# An antibody against Methylovulum integrase, substitution by substitution

The target is an integrase from Methylovulum, and the binder is an antibody Fv. H: and L: mark its heavy and light chains, each numbered straight along the sequence shown.

Target sequence: MSILADEIRRLAHRYVRKGGKAHRRKQVQKLLLFVAWVETQEPVGHPARLGKRHVIGFWRAHDGLSDKTRYGYWLALCVLWGWLDKPGKPPRPFLRG

Starting antibody: VH: EVQLQQSGAELVRPGASVKLSCTASGFTYTSDVMHWVKQRPEQGLEWIGRIYLKSGDARYAPKFQDKATITADTSSNTAYLQLSSLTSEDTAVYYCTRPVFVNLPLFAYWGQGTTLTVSS VL: DIQMTQTTSSLSASLGDRVTISCRASQDVFGLLNWYQQKPDGTVKLLIYYASNLQSGVPSRFSGSGSGTDYSLTISNLEQEDIATYFCQQFSGSPPTFGGGTKVEIK

All structures, contacts and changes in binding below are computed predictions; none has been measured.

## L:S92→E

The first design places L:S92→E in CDR-L3, and it is less likely to bind, by the model. In the starting design, the small polar serine hydrogen-bonds to the target's R9. Glutamate's negative charge might seem a good match for that arginine, but the model finds no pose it trusts, so the contacts cannot explain the loss. Glutamate's greater size may be the problem. The starting design remains the running best.

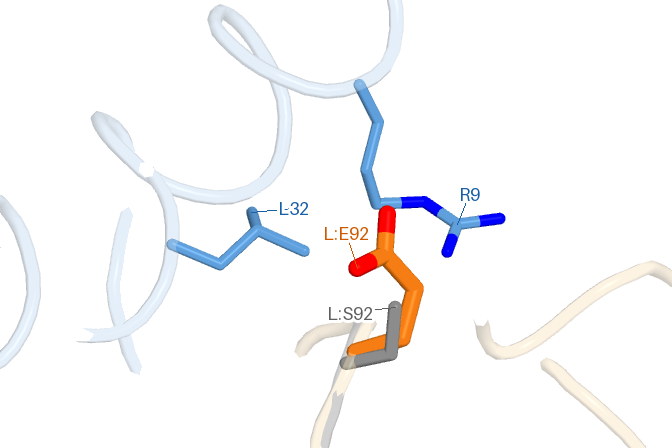
Substitution L:S92→E laid onto the earlier design's pose, with the old side chain in gray, the new one in orange and the target's R9 and L32 in blue. Dashes in these pictures mark polar contacts in a single prediction; the text follows the consensus of the predictions, so the two can differ.

## H:N103→T + L:L32→K + L:G93→L

Three substitutions, in CDR-H3, CDR-L1 and CDR-L3, give a design that is less likely to bind, by the model. Beforehand, H:N103 rests against the target's T40, L:L32 nestles against the target's Q29, L32 and L33, and L:G93 only grazes D6 and R9. No reliable pose emerges for the new design, and the three changes cannot be separated. Lysine is a doubtful fit at L:32, since it probably sets a charge against the target's leucines. The running best is unchanged.

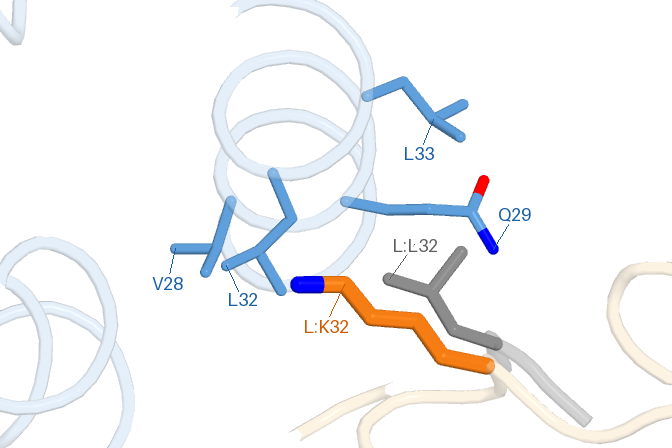
Substitution L:L32→K laid onto the earlier design's pose, near the target's V28, Q29, L32 and L33.

## L:F30→Y

This single change in CDR-L1 is more likely to bind, by the model, and becomes the running best. Phenylalanine lies against the target's V16, R25, V28 and L32; tyrosine keeps all of these but V16 and adds Q29. The binder's backbone here holds its hydrogen bond to Q29 throughout. Elsewhere, H:N103 loses its contact with T40. Tyrosine's polar hydroxyl may suit the mixed surface of R25 and Q29, but the contacts change too little to settle it.

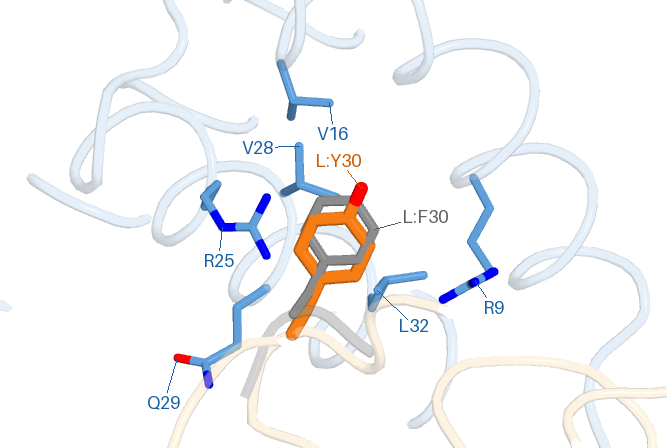
Substitution L:F30→Y beside the target's R25, V28, Q29 and L32.

## H:V102→I + L:Y30→F

With H:V102→I in CDR-H3 and L:30 returned to phenylalanine, the design is much less likely to bind, by the model. H:V102 has only light contact with the target's A61 and H62, while L:Y30 covers R25, V28, Q29 and L32. The new pose is too uncertain to interpret. Because L:Y30→F alone would simply restore the starting design, the size of the drop hints that the bulkier isoleucine adds harm. The running best stands.

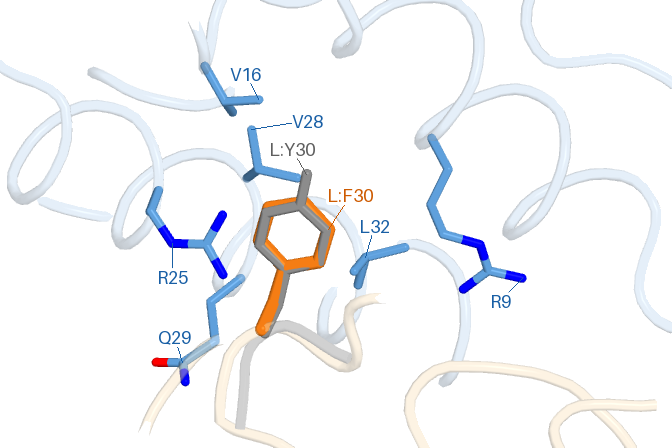
Substitution L:Y30→F beside the target's R25, V28, Q29 and L32.

## L:Q27→R

Replacing this CDR-L1 glutamine with arginine leaves the design much less likely to bind, by the model. L:Q27 is neutral and polar, and it hydrogen-bonds to the target's R9. Arginine would bring a second positive charge up to the first, and repulsion is the likely cost, although the model offers no dependable pose to confirm it. The running best keeps L:Q27.

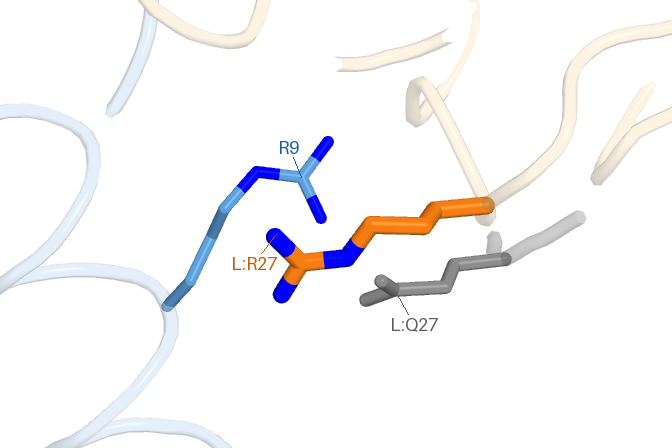
Substitution L:Q27→R beside the target's R9.

## H:D32→N + H:D57→E + L:S52→N

These substitutions fall in CDR-H1, CDR-H2 and CDR-L2, and together they are more likely to bind, by the model. H:D32 touches the target's T40 lightly, and H:N32 loses even that. H:E57 lies firmly against P43, where H:D57 only brushed it. L:52 meets nothing steadily before or after. Nearby, H:R50 gains a salt bridge with the target's E39. Removing the negative charge at H:32 may help near the target's acidic E39 and E42, but nothing here separates the three. All are carried forward in the new running best.

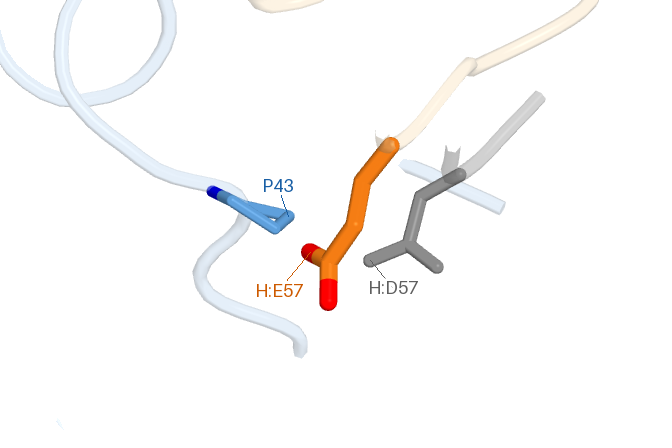
Substitution H:D57→E beside the target's P43.

## H:R50→Y + H:Y52→E + L:L32→D

Two changes in CDR-H2 and one in CDR-L1 make a design much less likely to bind, by the model. H:R50 had its salt bridge with the target's E39. H:Y52 hydrogen-bonds through its side chain to E39's backbone and covers E42 and P43, while L:L32 sits among Q29, L32 and L33. The new pose is not trustworthy. A likely contributor is charge: H:E52 would put a negative group beside the target's E39 and E42. The running best is kept.

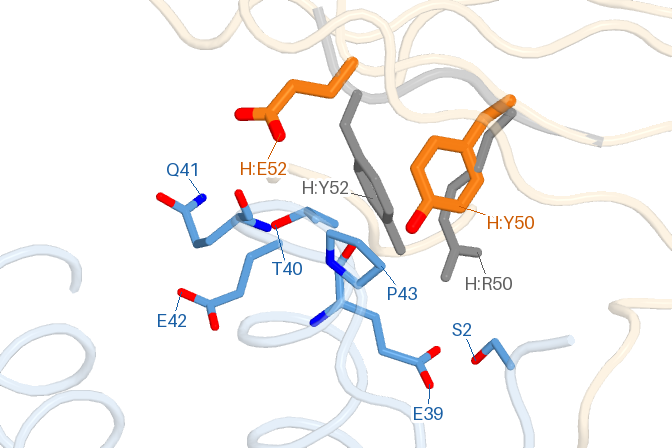
Substitutions H:R50→Y and H:Y52→E laid onto the earlier design's pose, near the target's E39, E42 and P43.

## H:E57→D + H:R59→K + L:G93→R

This trio, two in CDR-H2 and one in CDR-L3, is much less likely to bind, by the model. H:E57 had been against the target's P43 and H:R59 against M1, with L:G93 just skimming D6 and R9. No confident arrangement replaces them. The first two substitutions preserve charge, whereas the third swaps the smallest residue for a large, positive one near R9, so crowding or repulsion there is a reasonable suspicion, not a finding. The running best does not change.

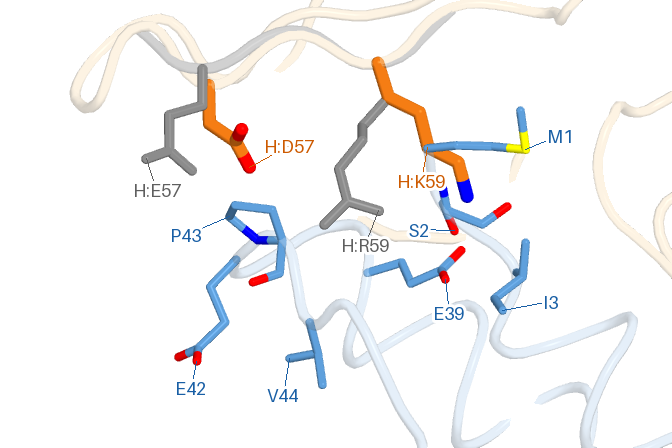
Substitutions H:E57→D and H:R59→K laid onto the earlier design's pose, near the target's M1, E39 and P43.

## H:R50→N + L:Y30→F

Here H:R50→N in CDR-H2 joins another return to phenylalanine at L:30, and the design is far more likely to bind, by the model. H:N50 gives up the salt bridge with the target's E39 and touches nothing steadily. L:F30 keeps every contact that tyrosine had. Around them, H:R59 forms its own salt bridge with E39, the backbone of H:N103 hydrogen-bonds to H62, and H:P105 meets W37. The smaller, uncharged asparagine may give its neighbours room to settle. Both substitutions enter the running best.

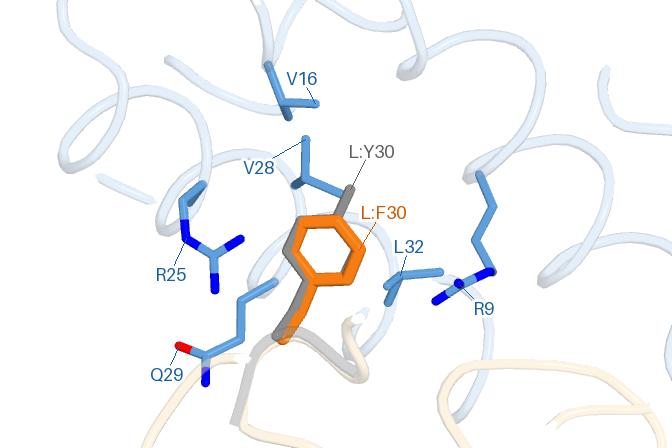
Substitution L:Y30→F beside the target's R25, V28, Q29 and L32.

## H:V33→I + L:L32→Y + L:S94→D

Spread over CDR-H1, CDR-L1 and CDR-L3, these substitutions are much less likely to bind, by the model. H:V33 contacts the target's T40, and L:L32 again fits against Q29, L32 and L33. L:S94 touches S2, while its backbone hydrogen-bonds to D6. The replacement pose is unreliable. Aspartate at L:94 would face the target's D6 with a like charge, which may be part of the trouble. The running best remains.

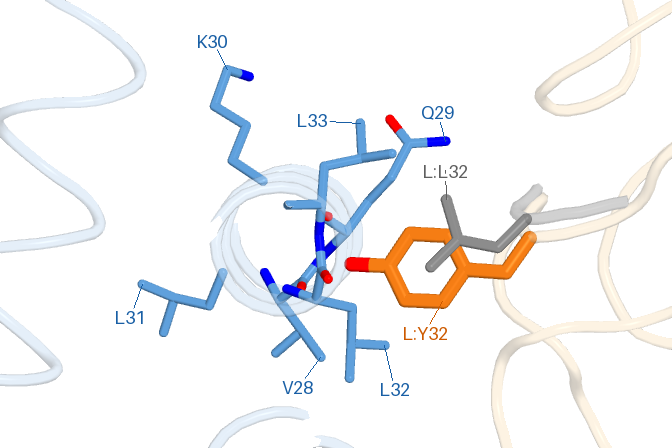
Substitution L:L32→Y laid onto the earlier design's pose, near the target's V28, Q29, L32 and L33.

## H:Y52→N + H:R59→D + H:P105→M

Two CDR-H2 substitutions and one in CDR-H3 leave the design much less likely to bind, by the model. H:Y52 loses its side-chain hydrogen bond to E39's backbone and its cover over the target's E39, E42 and P43. H:D59 trades the salt bridge with E39 for a hydrogen bond to M1's backbone, and H:M105 no longer reaches A36 and W37. H:W47 and H:E57 also lose their contacts with M1 and P43. Reversing the charge at H:59, opposite an acidic residue, probably hurts, though its share is unknown. The running best holds.

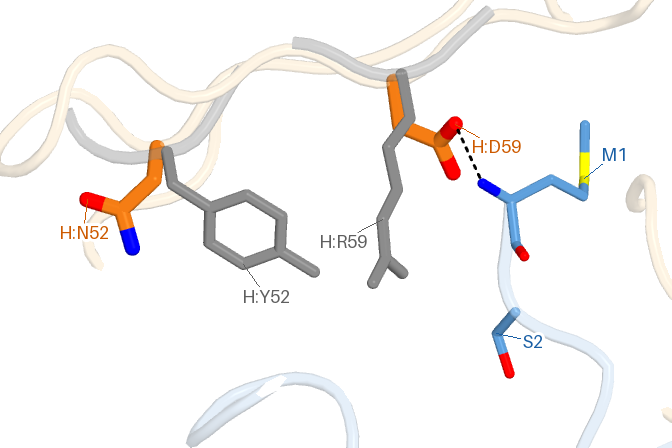
Substitutions H:Y52→N and H:R59→D, with the old binder laid onto the new pose, near the target's M1 and S2.

## H:N50→R

Restoring arginine at this CDR-H2 position makes the design much less likely to bind, by the model. On paper it gains: H:R50 hydrogen-bonds to the backbone of the target's M1 and forms a salt bridge with E39. Yet H:R59 no longer rests on P43, and H:N103 loses its backbone bond to H62. The large, charged side chain probably disturbs its neighbours more than its own contacts repay. The running best retains H:N50.

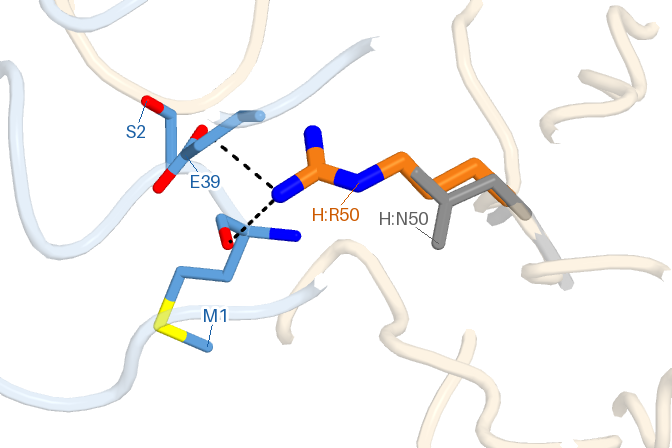
Substitution H:N50→R beside the target's M1 and E39.

## L:V29→F + L:S94→P + L:P95→A

One CDR-L1 and two CDR-L3 substitutions produce a design much less likely to bind, by the model. L:29 has only glancing contact either way, first with the target's R9, then with L32. L:P94 leans on E39 but gives up S2 and the backbone hydrogen bond to D6, and L:A95 loses a faint touch on M1. On the heavy chain, the backbone bonds of H:V102 to W37 and H:N103 to H62 disappear. Those lost bonds may matter, but no single substitution can be blamed. The running best is untouched.

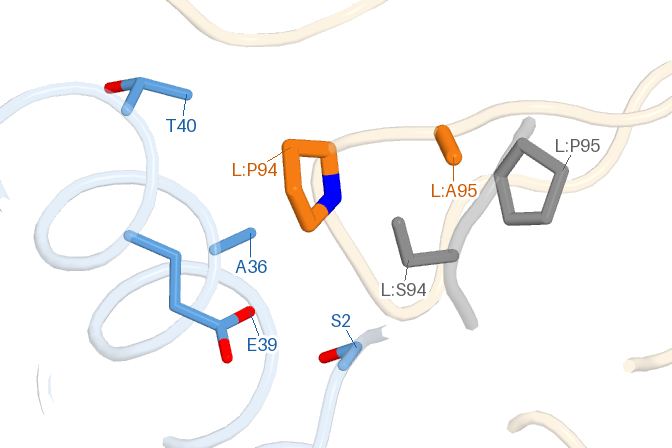
Substitutions L:S94→P and L:P95→A, with the old binder laid onto the new pose, near the target's S2, A36, E39 and T40.

## H:E57→D + H:P105→K + L:F30→Y

Changes in CDR-H2, CDR-H3 and CDR-L1 combine in a design that is more likely to bind, by the model. H:D57 stays against the target's P43, and L:Y30 keeps all of phenylalanine's contacts. H:K105 leaves A36 and W37, but H:F101 now covers both, a good match for an aromatic ring. The backbone of H:T30 also gains a hydrogen bond to Q41, while that of H:V102 loses its bond to W37. The three effects remain entangled, and all three substitutions join the running best.

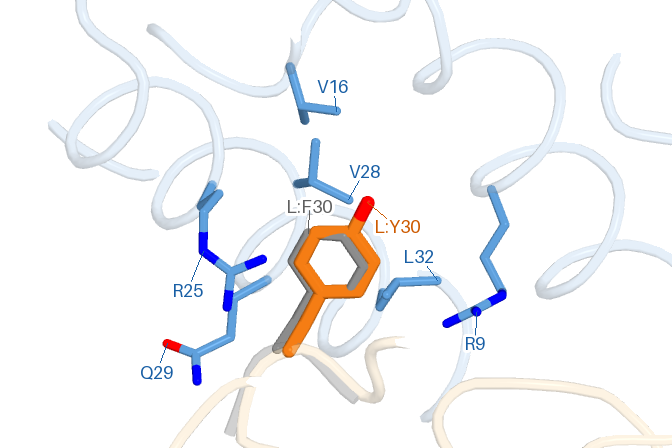
Substitution L:F30→Y beside the target's R25, V28, Q29 and L32.

## H:F101→N + L:G93→W + L:S94→N

With one substitution in CDR-H3 and two in CDR-L3, the design is much less likely to bind, by the model. H:F101 had covered the target's A36, W37 and T40; H:N101 instead hydrogen-bonds to W37 through its backbone and to Q41. L:W93 presses on R9, while L:N94 loses M1 and the bonds to S2 and D6. H:N103 also lets go of H62 and D63. Small, polar asparagine is probably a poor substitute for an aromatic ring over A36 and W37, though the other changes may contribute. The running best persists.

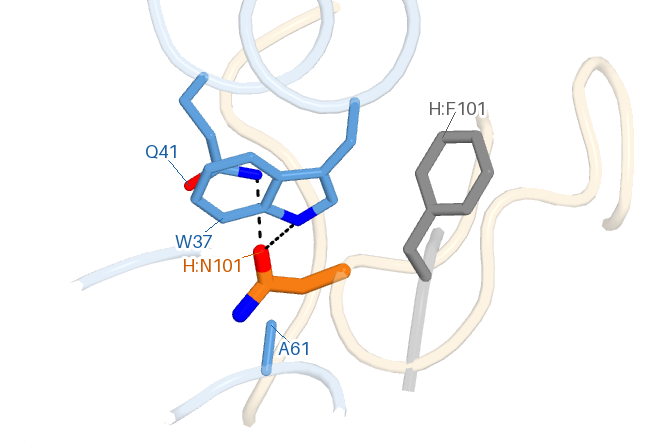
Substitution H:F101→N, with the old binder laid onto the new pose, near the target's W37 and Q41.

## L:G31→S

This small CDR-L1 substitution is about as likely to bind as before, by the model. Glycine and serine both make only slight contact with the target's Q29, so the added hydroxyl appears to find no useful partner. The running best keeps L:G31.

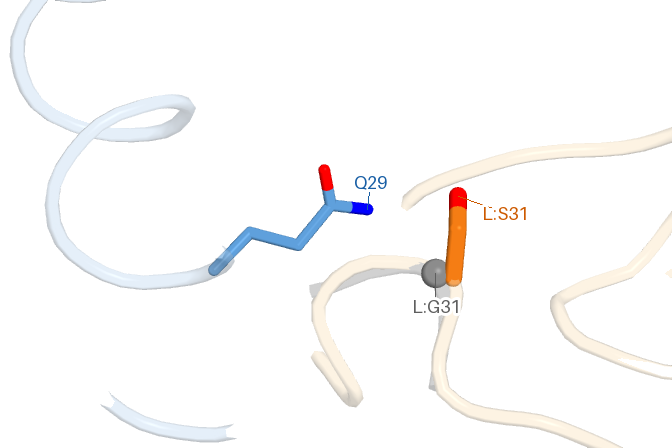
Substitution L:G31→S beside the target's Q29.

## The final design

The best design overall is the one reached with H:E57→D + H:P105→K + L:F30→Y. It differs from the start by H:D32→N, H:R50→N, H:P105→K, L:F30→Y and L:S52→N, and is predicted to be far more likely to bind.

Final antibody: VH: EVQLQQSGAELVRPGASVKLSCTASGFTYTSNVMHWVKQRPEQGLEWIGNIYLKSGDARYAPKFQDKATITADTSSNTAYLQLSSLTSEDTAVYYCTRPVFVNLKLFAYWGQGTTLTVSS VL: DIQMTQTTSSLSASLGDRVTISCRASQDVYGLLNWYQQKPDGTVKLLIYYANNLQSGVPSRFSGSGSGTDYSLTISNLEQEDIATYFCQQFSGSPPTFGGGTKVEIK

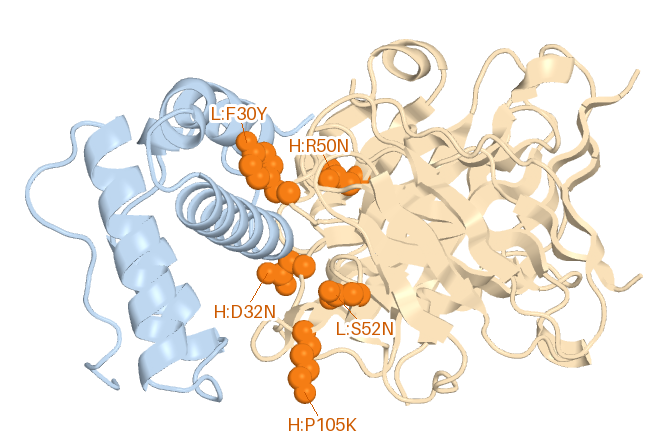
The whole final complex, with the target in pale blue, the binder in pale orange and the side chains that differ from the start as orange spheres.

## What this target wants from a binder

The predictions favor a light chain that meets the target's R9 with small or neutral polar groups, L:S92 and L:Q27. Arginine at L:27 fails on its own, as does glutamate at L:92. At L:30 an aromatic ring suits the surface around R25, V28, Q29 and L32; both phenylalanine and tyrosine appear in improved designs. Leucine at L:32 matches the target's L32 and L33, and lysine, aspartate and tyrosine there all appear in losing designs, though never alone. The same caution applies to keeping L:G93 small and L:S94 unchanged.

On the heavy chain, the predictions favor H:Y52 and H:R59 around the target's M1, E39, E42 and P43, with negative charge best avoided at both positions. H:50 gives the clearest lesson: asparagine is favored over arginine, even though arginine makes more direct contacts. In CDR-H3, aromatic H:F101 covers A36, W37 and T40, H:N103 bonds around H62, D63 and G64, and H:L104 fills a pocket of F58, L65 and Y73. Of these three, H:L104 was never varied, and the others changed only in company, so their importance is inferred from contacts.